The target is a DMP19 family protein from Actinomycetes, or possibly one domain of it: MDIWQLYGAYASPESRRPLSDEQRQLLAVCDLRQEVNSGGFDSYLRFWGADTASDALAIVGGALGEPWRQVLVEALGIFGTANPSTADERADVLNGAAEADDVLGLLDDRFFELENSHDADVALGQLAETLSPWPGSHTASPKRRFWGRKSD

Our starting design is a 69-residue minibinder: MSVYEFYFEMQLEIQKLLRKKSKETRKKFYKKKRKFKEIMKELSKNSNTEFSYDDLPEEMRKALKKLEK

Computed backbone of the complex, before any changes:
Amino acid sequence: MDIWQLYGAYASPESRRPLSDEQRQLLAVCDLRQEVNSGGFDSYLRFWGADTASDALAIVGGALGEPWRQVLVEALGIFGTANPSTADERADVLNGAAEADDVLGLLDDRFFELENSHDADVALGQLAETLSPWPGSHTASPKRRFWGRKSD
Amino acid sequence: MSVYEFYFEMQLEIQKLLRKKSKETRKKFYKKKRKFKEIMKELSKNSNTEFSYDDLPEEMRKALKKLEK
């Protein structure tokens, strides 16, 4: 299963409502990956991605391995005992943490090494197939194929 | 499309482009994206207006074009 095509069908919180707990947890790992790969842990923590951080934390170790879970644990560890639930609250904590940029930079390096040493797209695609069926995902696929014919 | 759908489609394209870039280039882009986060946060608070690439600030559009090279 193409994990990013699947993820695109469930980008909004509303689109995830009919999903199981494990399906939401898998999409939360996609939230993590797309934010870190596009903007680093700074982007993940300061924006929407970390709204699903607890869901990602619940499944990422089993799905991708303990090193992936540990990087996420360490990134969230910047918040210490605080539990900022919104992007604004997370940004406020990060703005007050002088060492955050250096810590997150090292974690970004570890995350990139994990992405290079592990085919997470394949692993999550295989997990997504075991979690089938996905409500509404097949409808999106026909629309993509129609667009592909038009490009001929 | 909603701001959520646009944002995540933009993110997927950025990650695809950045996988081909050096560590230094990625980290430079991460710093630029940080500057745009406040704008993206405000967009995320909007209820359901249609959003497109042309609605992005000029600075963000320029940064995304640089990634394509």

The binder's first two helices lie across target residues Gln34 to Gly40, with aromatic Phe47 and Trp48 to one side and acidic Asp42, Asp101 and Asp109 nearby. All the structures and binding effects we will see come from prediction, not from laboratory measurement. Swapped residues are always the binder's, and the partners they touch are the target's.

## Variant 1: Phe8, Gln11, Arg34

We begin with tyrosine in place of Phe8, methionine in place of Gln11 and histidine in place of Arg34. Phe8 rests on target Tyr7 and Ala11, Gln11 hydrogen-bonds to Gln34, Glu35 and Ser38, and Arg34 forms salt bridges with Asp42 and Asp101.

The variant comes out behind in the prediction. Tyrosine adds contact with Gln34, but methionine only packs and histidine finds no steady partner. The lost polar bonds may be the cost.

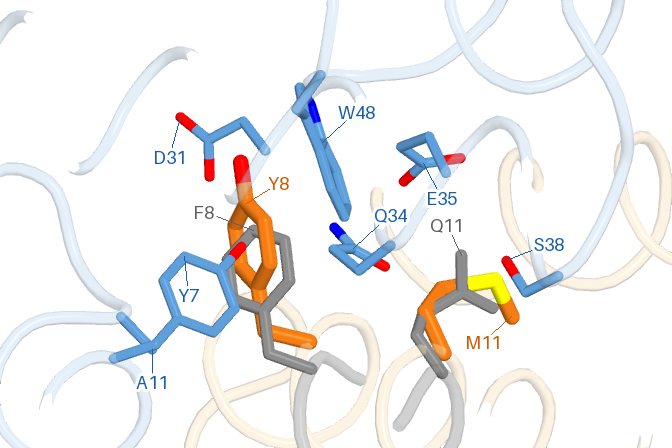
Tyrosine in place of Phe8 and methionine in place of Gln11 near target Tyr7, Gln34 and Ser38, with old side chains gray, new ones orange and target residues blue. Here and below, any dashes link polar atoms that lie close in one sampled model; a bond that most other predictions lack is treated as absent in the text.

## Variant 2: Ser2, Gln11, Tyr30

Now take lysine in place of Ser2, which has no steady contact, serine in place of the hydrogen-bonding Gln11, and phenylalanine in place of Tyr30, which lies on Ser38 to Gly40 and bonds to Val36's backbone.

Predicted binding is essentially unchanged. Lysine stays free and serine hardly reaches the target, while phenylalanine keeps the packing and adds Phe112. Either the lost hydrogen bonds matter little, or the new packing offsets them.

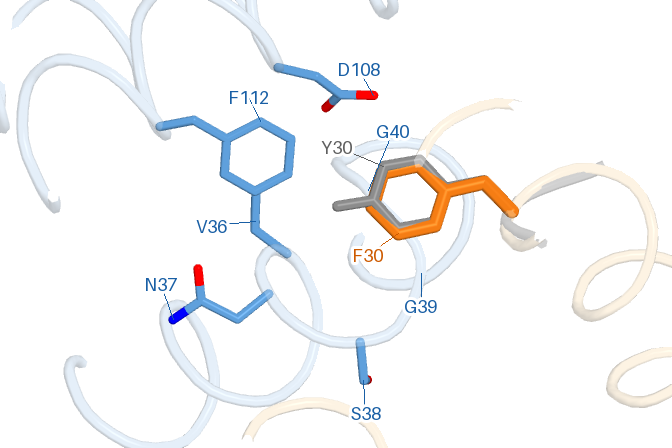
Phenylalanine in place of Tyr30 beside target Ser38, Gly39, Gly40 and Phe112.

## Variant 3: Gln11, Gln15, Lys37

Here we have leucine in place of Gln11, arginine in place of Gln15 and glutamate in place of Lys37. Besides Gln11's bonds, this involves Gln15's hydrogen bond to Asn37 and Lys37's contact with Arg46.

By the model, this variant is less likely to bind. Leucine and arginine pack without hydrogen bonds. Glutamate bonds to Ser43 but sits near Glu35, so repulsion may contribute.

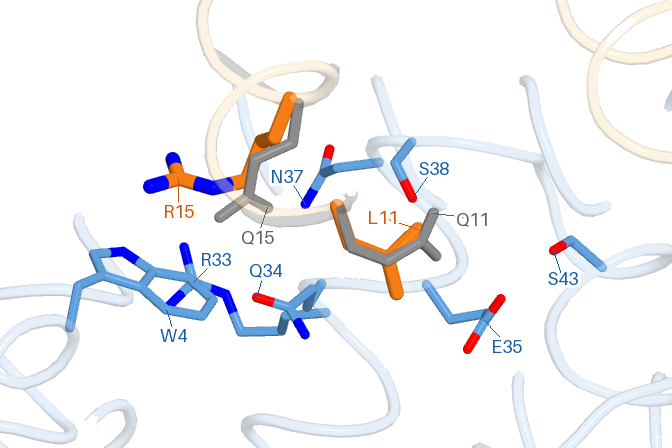
Arginine in place of Gln15 and leucine in place of Gln11 near target Trp4, Gln34 and Asn37.

## Variant 4: Phe8, Lys27, Tyr30

Next come tryptophan in place of Phe8, threonine in place of Lys27 and threonine in place of Tyr30. The two old rings pack against the target, while Lys27 bonds to Asp109 and Gly105's backbone.

Predicted binding is greatly reduced. Tryptophan keeps the old contacts, but Thr27 loses its partners and Thr30 touches only Gly39. The threonines are probably too short.

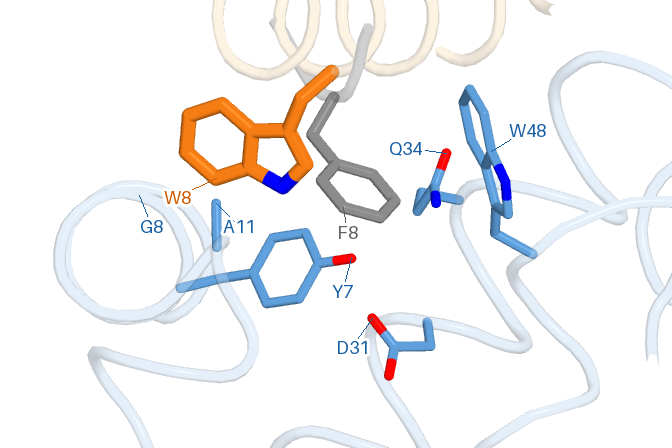
Tryptophan in place of Phe8 beside target Tyr7, Gly8 and Ala11.

## Variant 5: Arg34

Consider a single swap, tyrosine in place of Arg34, the partner of Asp42 and Asp101.

It falls behind in the prediction. Like histidine earlier, tyrosine makes no lasting contact, suggesting that these acids call for a long, positive side chain.

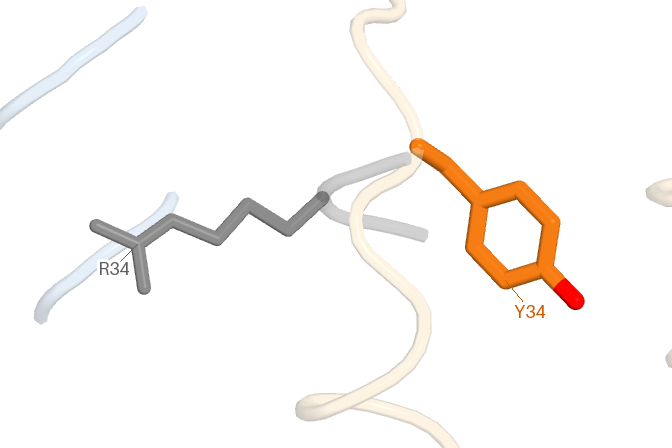
Tyrosine in place of Arg34, with the old binder laid onto the new pose and no target residue near enough to draw.

## Variant 6: Gln11, Leu18, Lys23

This variant has leucine in place of the hydrogen-bonding Gln11, serine in place of Leu18, which packs against Ser38, and histidine in place of Lys23, which pairs with Asp109.

The model finds it far less likely to bind. Leu11 touches only Gln34, serine just grazes the target, and histidine trades the salt bridge for contact with Phe112. Any of these losses could contribute.

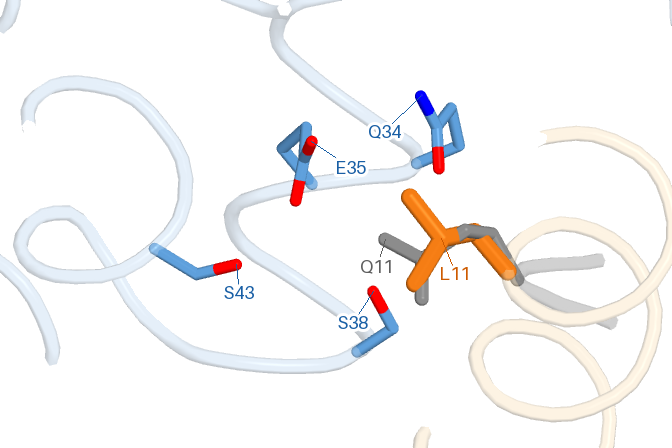
Leucine in place of Gln11 near target Gln34, Glu35 and Ser38.

## Variant 7: Lys37

What about arginine in place of Lys37, which leans on Arg46?

The prediction comes out about level. Arginine gains a salt bridge to Asp42 and more packing, but its charge lies close to Arg46, perhaps cancelling the benefit.

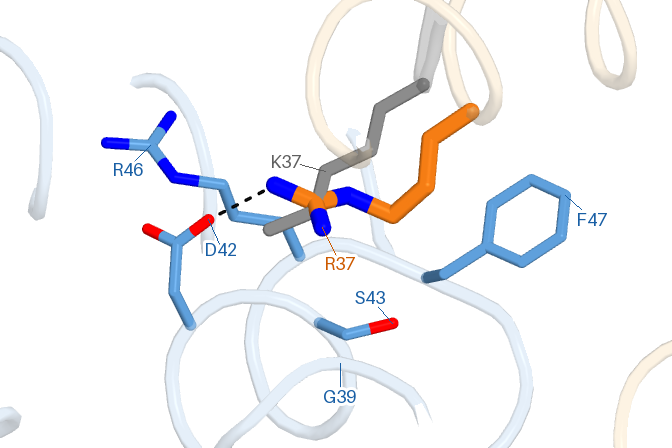
Arginine in place of Lys37 among target Asp42, Arg46 and Phe47.

## Variant 8: Tyr7, Gln15

We try arginine in place of Tyr7 and tyrosine in place of Gln15. The binder's Tyr7 bonds to Glu35 and packs against Phe47 and Trp48, while Gln15 bonds to Asn37.

Predicted binding is reduced. Arginine retains only Trp48, and the new tyrosine packs without bonding to Asn37. Both old residues combine packing with a hydrogen bond, which may be what their positions need.

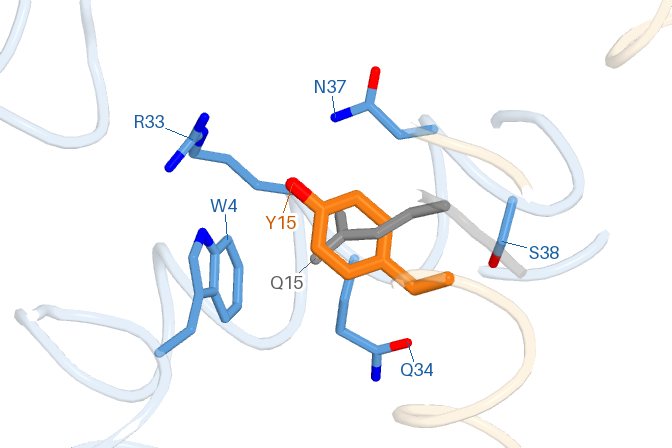
Tyrosine in place of Gln15 near target Trp4, Gln34 and Asn37.

## Variant 9: Val3, Tyr7, Ile14

Now we have tryptophan in place of Val3, methionine in place of Tyr7 and asparagine in place of Ile14. Val3 touches Trp48, Tyr7 spans Glu35, Phe47 and Trp48, and Ile14 rests on Ser38.

This comes out far behind in the prediction. Tryptophan finds no steady partner, methionine keeps only Trp48, and asparagine scarcely meets Ser38. Thinner packing along the first helix is a plausible cause.

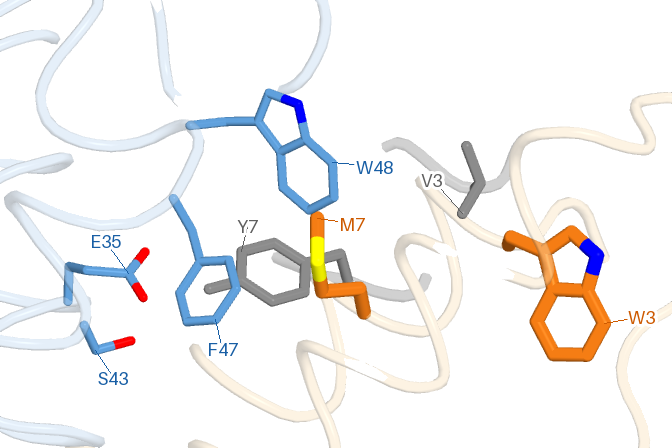
Methionine in place of Tyr7 and tryptophan in place of Val3 near target Glu35, Phe47 and Trp48.

## Variant 10: Leu18

Take lysine in place of Leu18, which sits against Ser38.

Predicted binding is sharply reduced. The model cannot place the binder with confidence, so we have no new contacts to interpret. Together with the earlier serine, this suggests the position needs a nonpolar side chain.

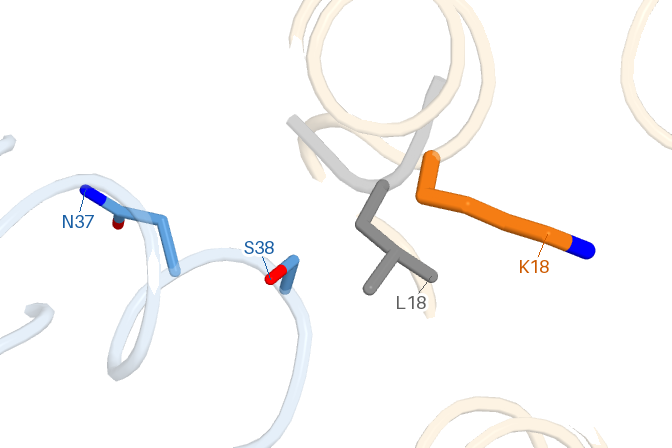
Lysine in place of Leu18 with target Asn37 and Ser38.

## Variant 11: Gln11, Glu13

Here it is asparagine in place of Gln11, the partner of Gln34, Glu35 and Ser38, and tyrosine in place of Glu13, which has no steady contact.

The variant comes out ahead in the prediction and becomes the best design so far, so both swaps carry forward. Asparagine keeps bonds to Gln34 and Ser38. Tyrosine meets target Trp147, as do the binder's Phe6 and Met10. This new hydrophobic patch may explain the gain, though neither swap is tested alone.

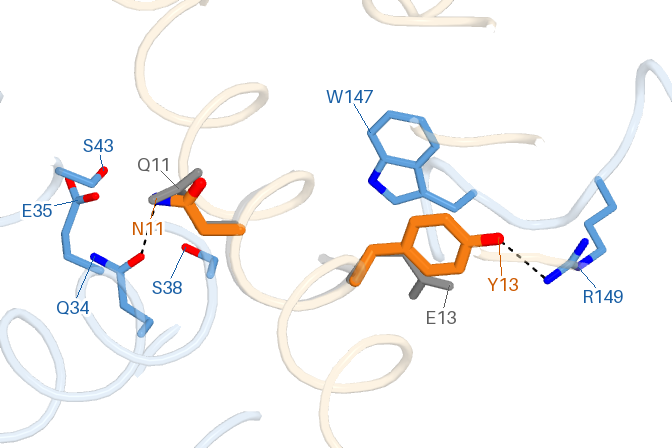
Asparagine in place of Gln11 and tyrosine in place of Glu13 with target Gln34, Ser38 and Trp147.

## Variant 12: Thr25, Tyr30, Lys33

We add glutamate in place of Thr25, phenylalanine in place of Tyr30 and glutamate in place of Lys33. Thr25 has no steady partner, Tyr30 covers Ser38 to Gly40 and bonds to Val36, and Lys33 bonds to Glu35, Ser38 and Ser43.

Predicted binding is improved, and all three swaps are kept. Phenylalanine again reaches Phe112, while the glutamates make little or no contact. The binder's Lys37 now pairs with Glu35 instead of Asp42, and its Lys45 with Asp88. Since Phe30 also appears in a level variant, we cannot credit it alone.

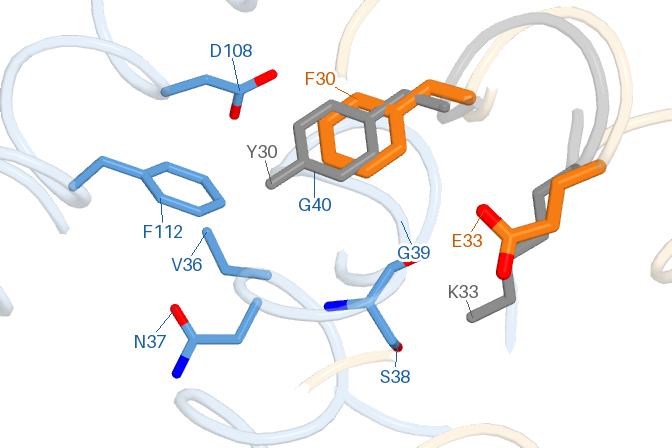
Phenylalanine in place of Tyr30 and glutamate in place of Lys33 near target Ser38, Gly39 and Phe112.

## Variant 13: Met1

Next is glycine in place of Met1, which has no steady partner.

Predicted binding hardly moves, and methionine stays. Glycine merely brushes Arg145, so this end of the chain seems to contribute little.

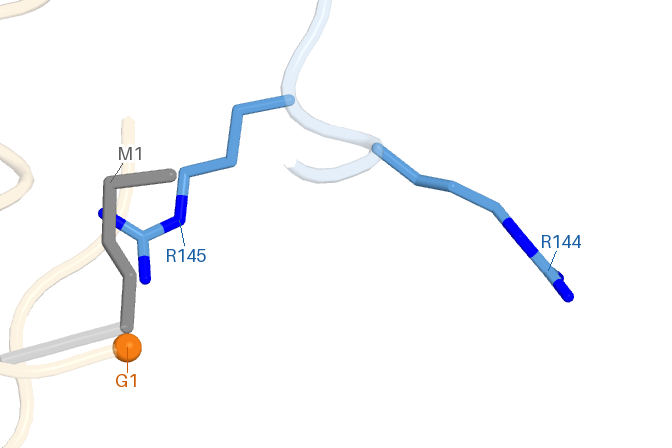
Glycine in place of Met1 near target Arg144 and Arg145.

## Variant 14: Glu9, Lys41

Consider phenylalanine in place of Glu9, which contacts Trp147, and phenylalanine in place of Lys41, which touches Phe47 and pairs with Asp88.

The prediction is about even with the best design so far, and neither swap is kept. Phe9 meets Pro142 and Phe146, while Phe41 packs against Phe47, Trp48 and Ala87. Losing the salt bridge and some Trp147 contacts may offset that packing.

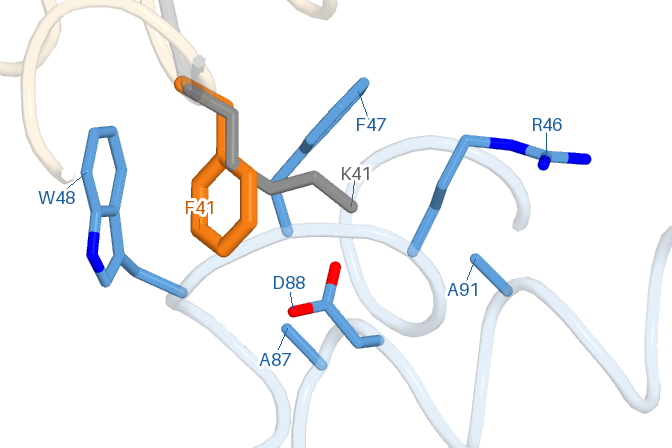
Phenylalanine in place of Lys41 beside target Phe47, Trp48 and Ala87.

## Variant 15: Phe8

Now try isoleucine in place of Phe8, which at this stage rests on Gln34.

The model finds this more likely to bind, making it the best design so far. Isoleucine only skims target Tyr7, Ala11 and Gln34. Elsewhere, the binder's Leu64 regains Trp147, while Asn11 and Lys37 lose bonds to Glu35. These contacts do not clearly explain the gain.

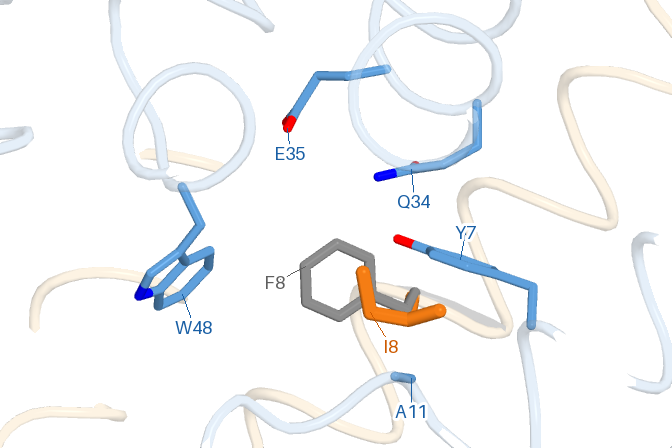
Isoleucine in place of Phe8 near target Tyr7, Ala11 and Gln34.

## Variant 16: Glu5

Here we have alanine in place of Glu5, which has no steady contact.

Predicted binding is much the same, so glutamate stays. Alanine finds no partner either, as expected for a position outside the interface.

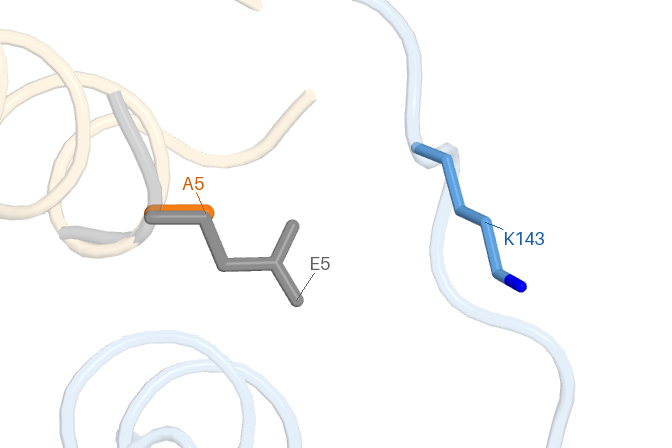
Alanine in place of Glu5 with target Lys143.

The best design overall is variant 15, carrying Ile8, Asn11, Tyr13, Glu25, Phe30 and Glu33. It comes out far ahead of the start in the prediction, with a confidently modelled interface: MSVYEFYIEMNLYIQKLLRKKSKEERKKFFKKERKFKEIMKELSKNSNTEFSYDDLPEEMRKALKKLEK

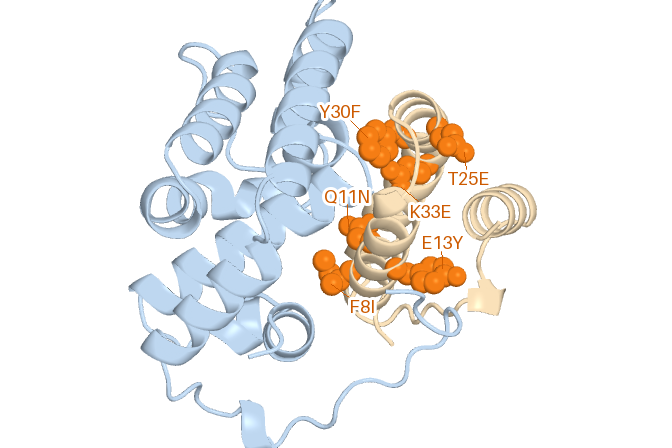
The final complex, with the target pale blue, the binder pale orange and side chains that differ from the start as orange spheres.

So what does this target want? The predictions favor a binder with tyrosine at position 7, against Glu35, Phe47 and Trp48, and amides at 11 and 15, bonding to Gln34, Ser38 and Asn37. They favor nonpolar side chains at 14 and 18 over Ser38, and a ring at 30 over Gly39 and Gly40. Long, positive side chains at 23, 27 and 34 suit the target's Asp109, Asp42 and Asp101. Hydrophobic residues at 6, 10 and 13 can engage Trp147, and isoleucine is preferred to phenylalanine at 8.

The clearest swaps to avoid, by the model, are lysine at 18 and tyrosine at 34, each tested alone. Combined swaps also caution against replacing the tyrosine at 7, shortening 27 or 30, or putting an acid at 37.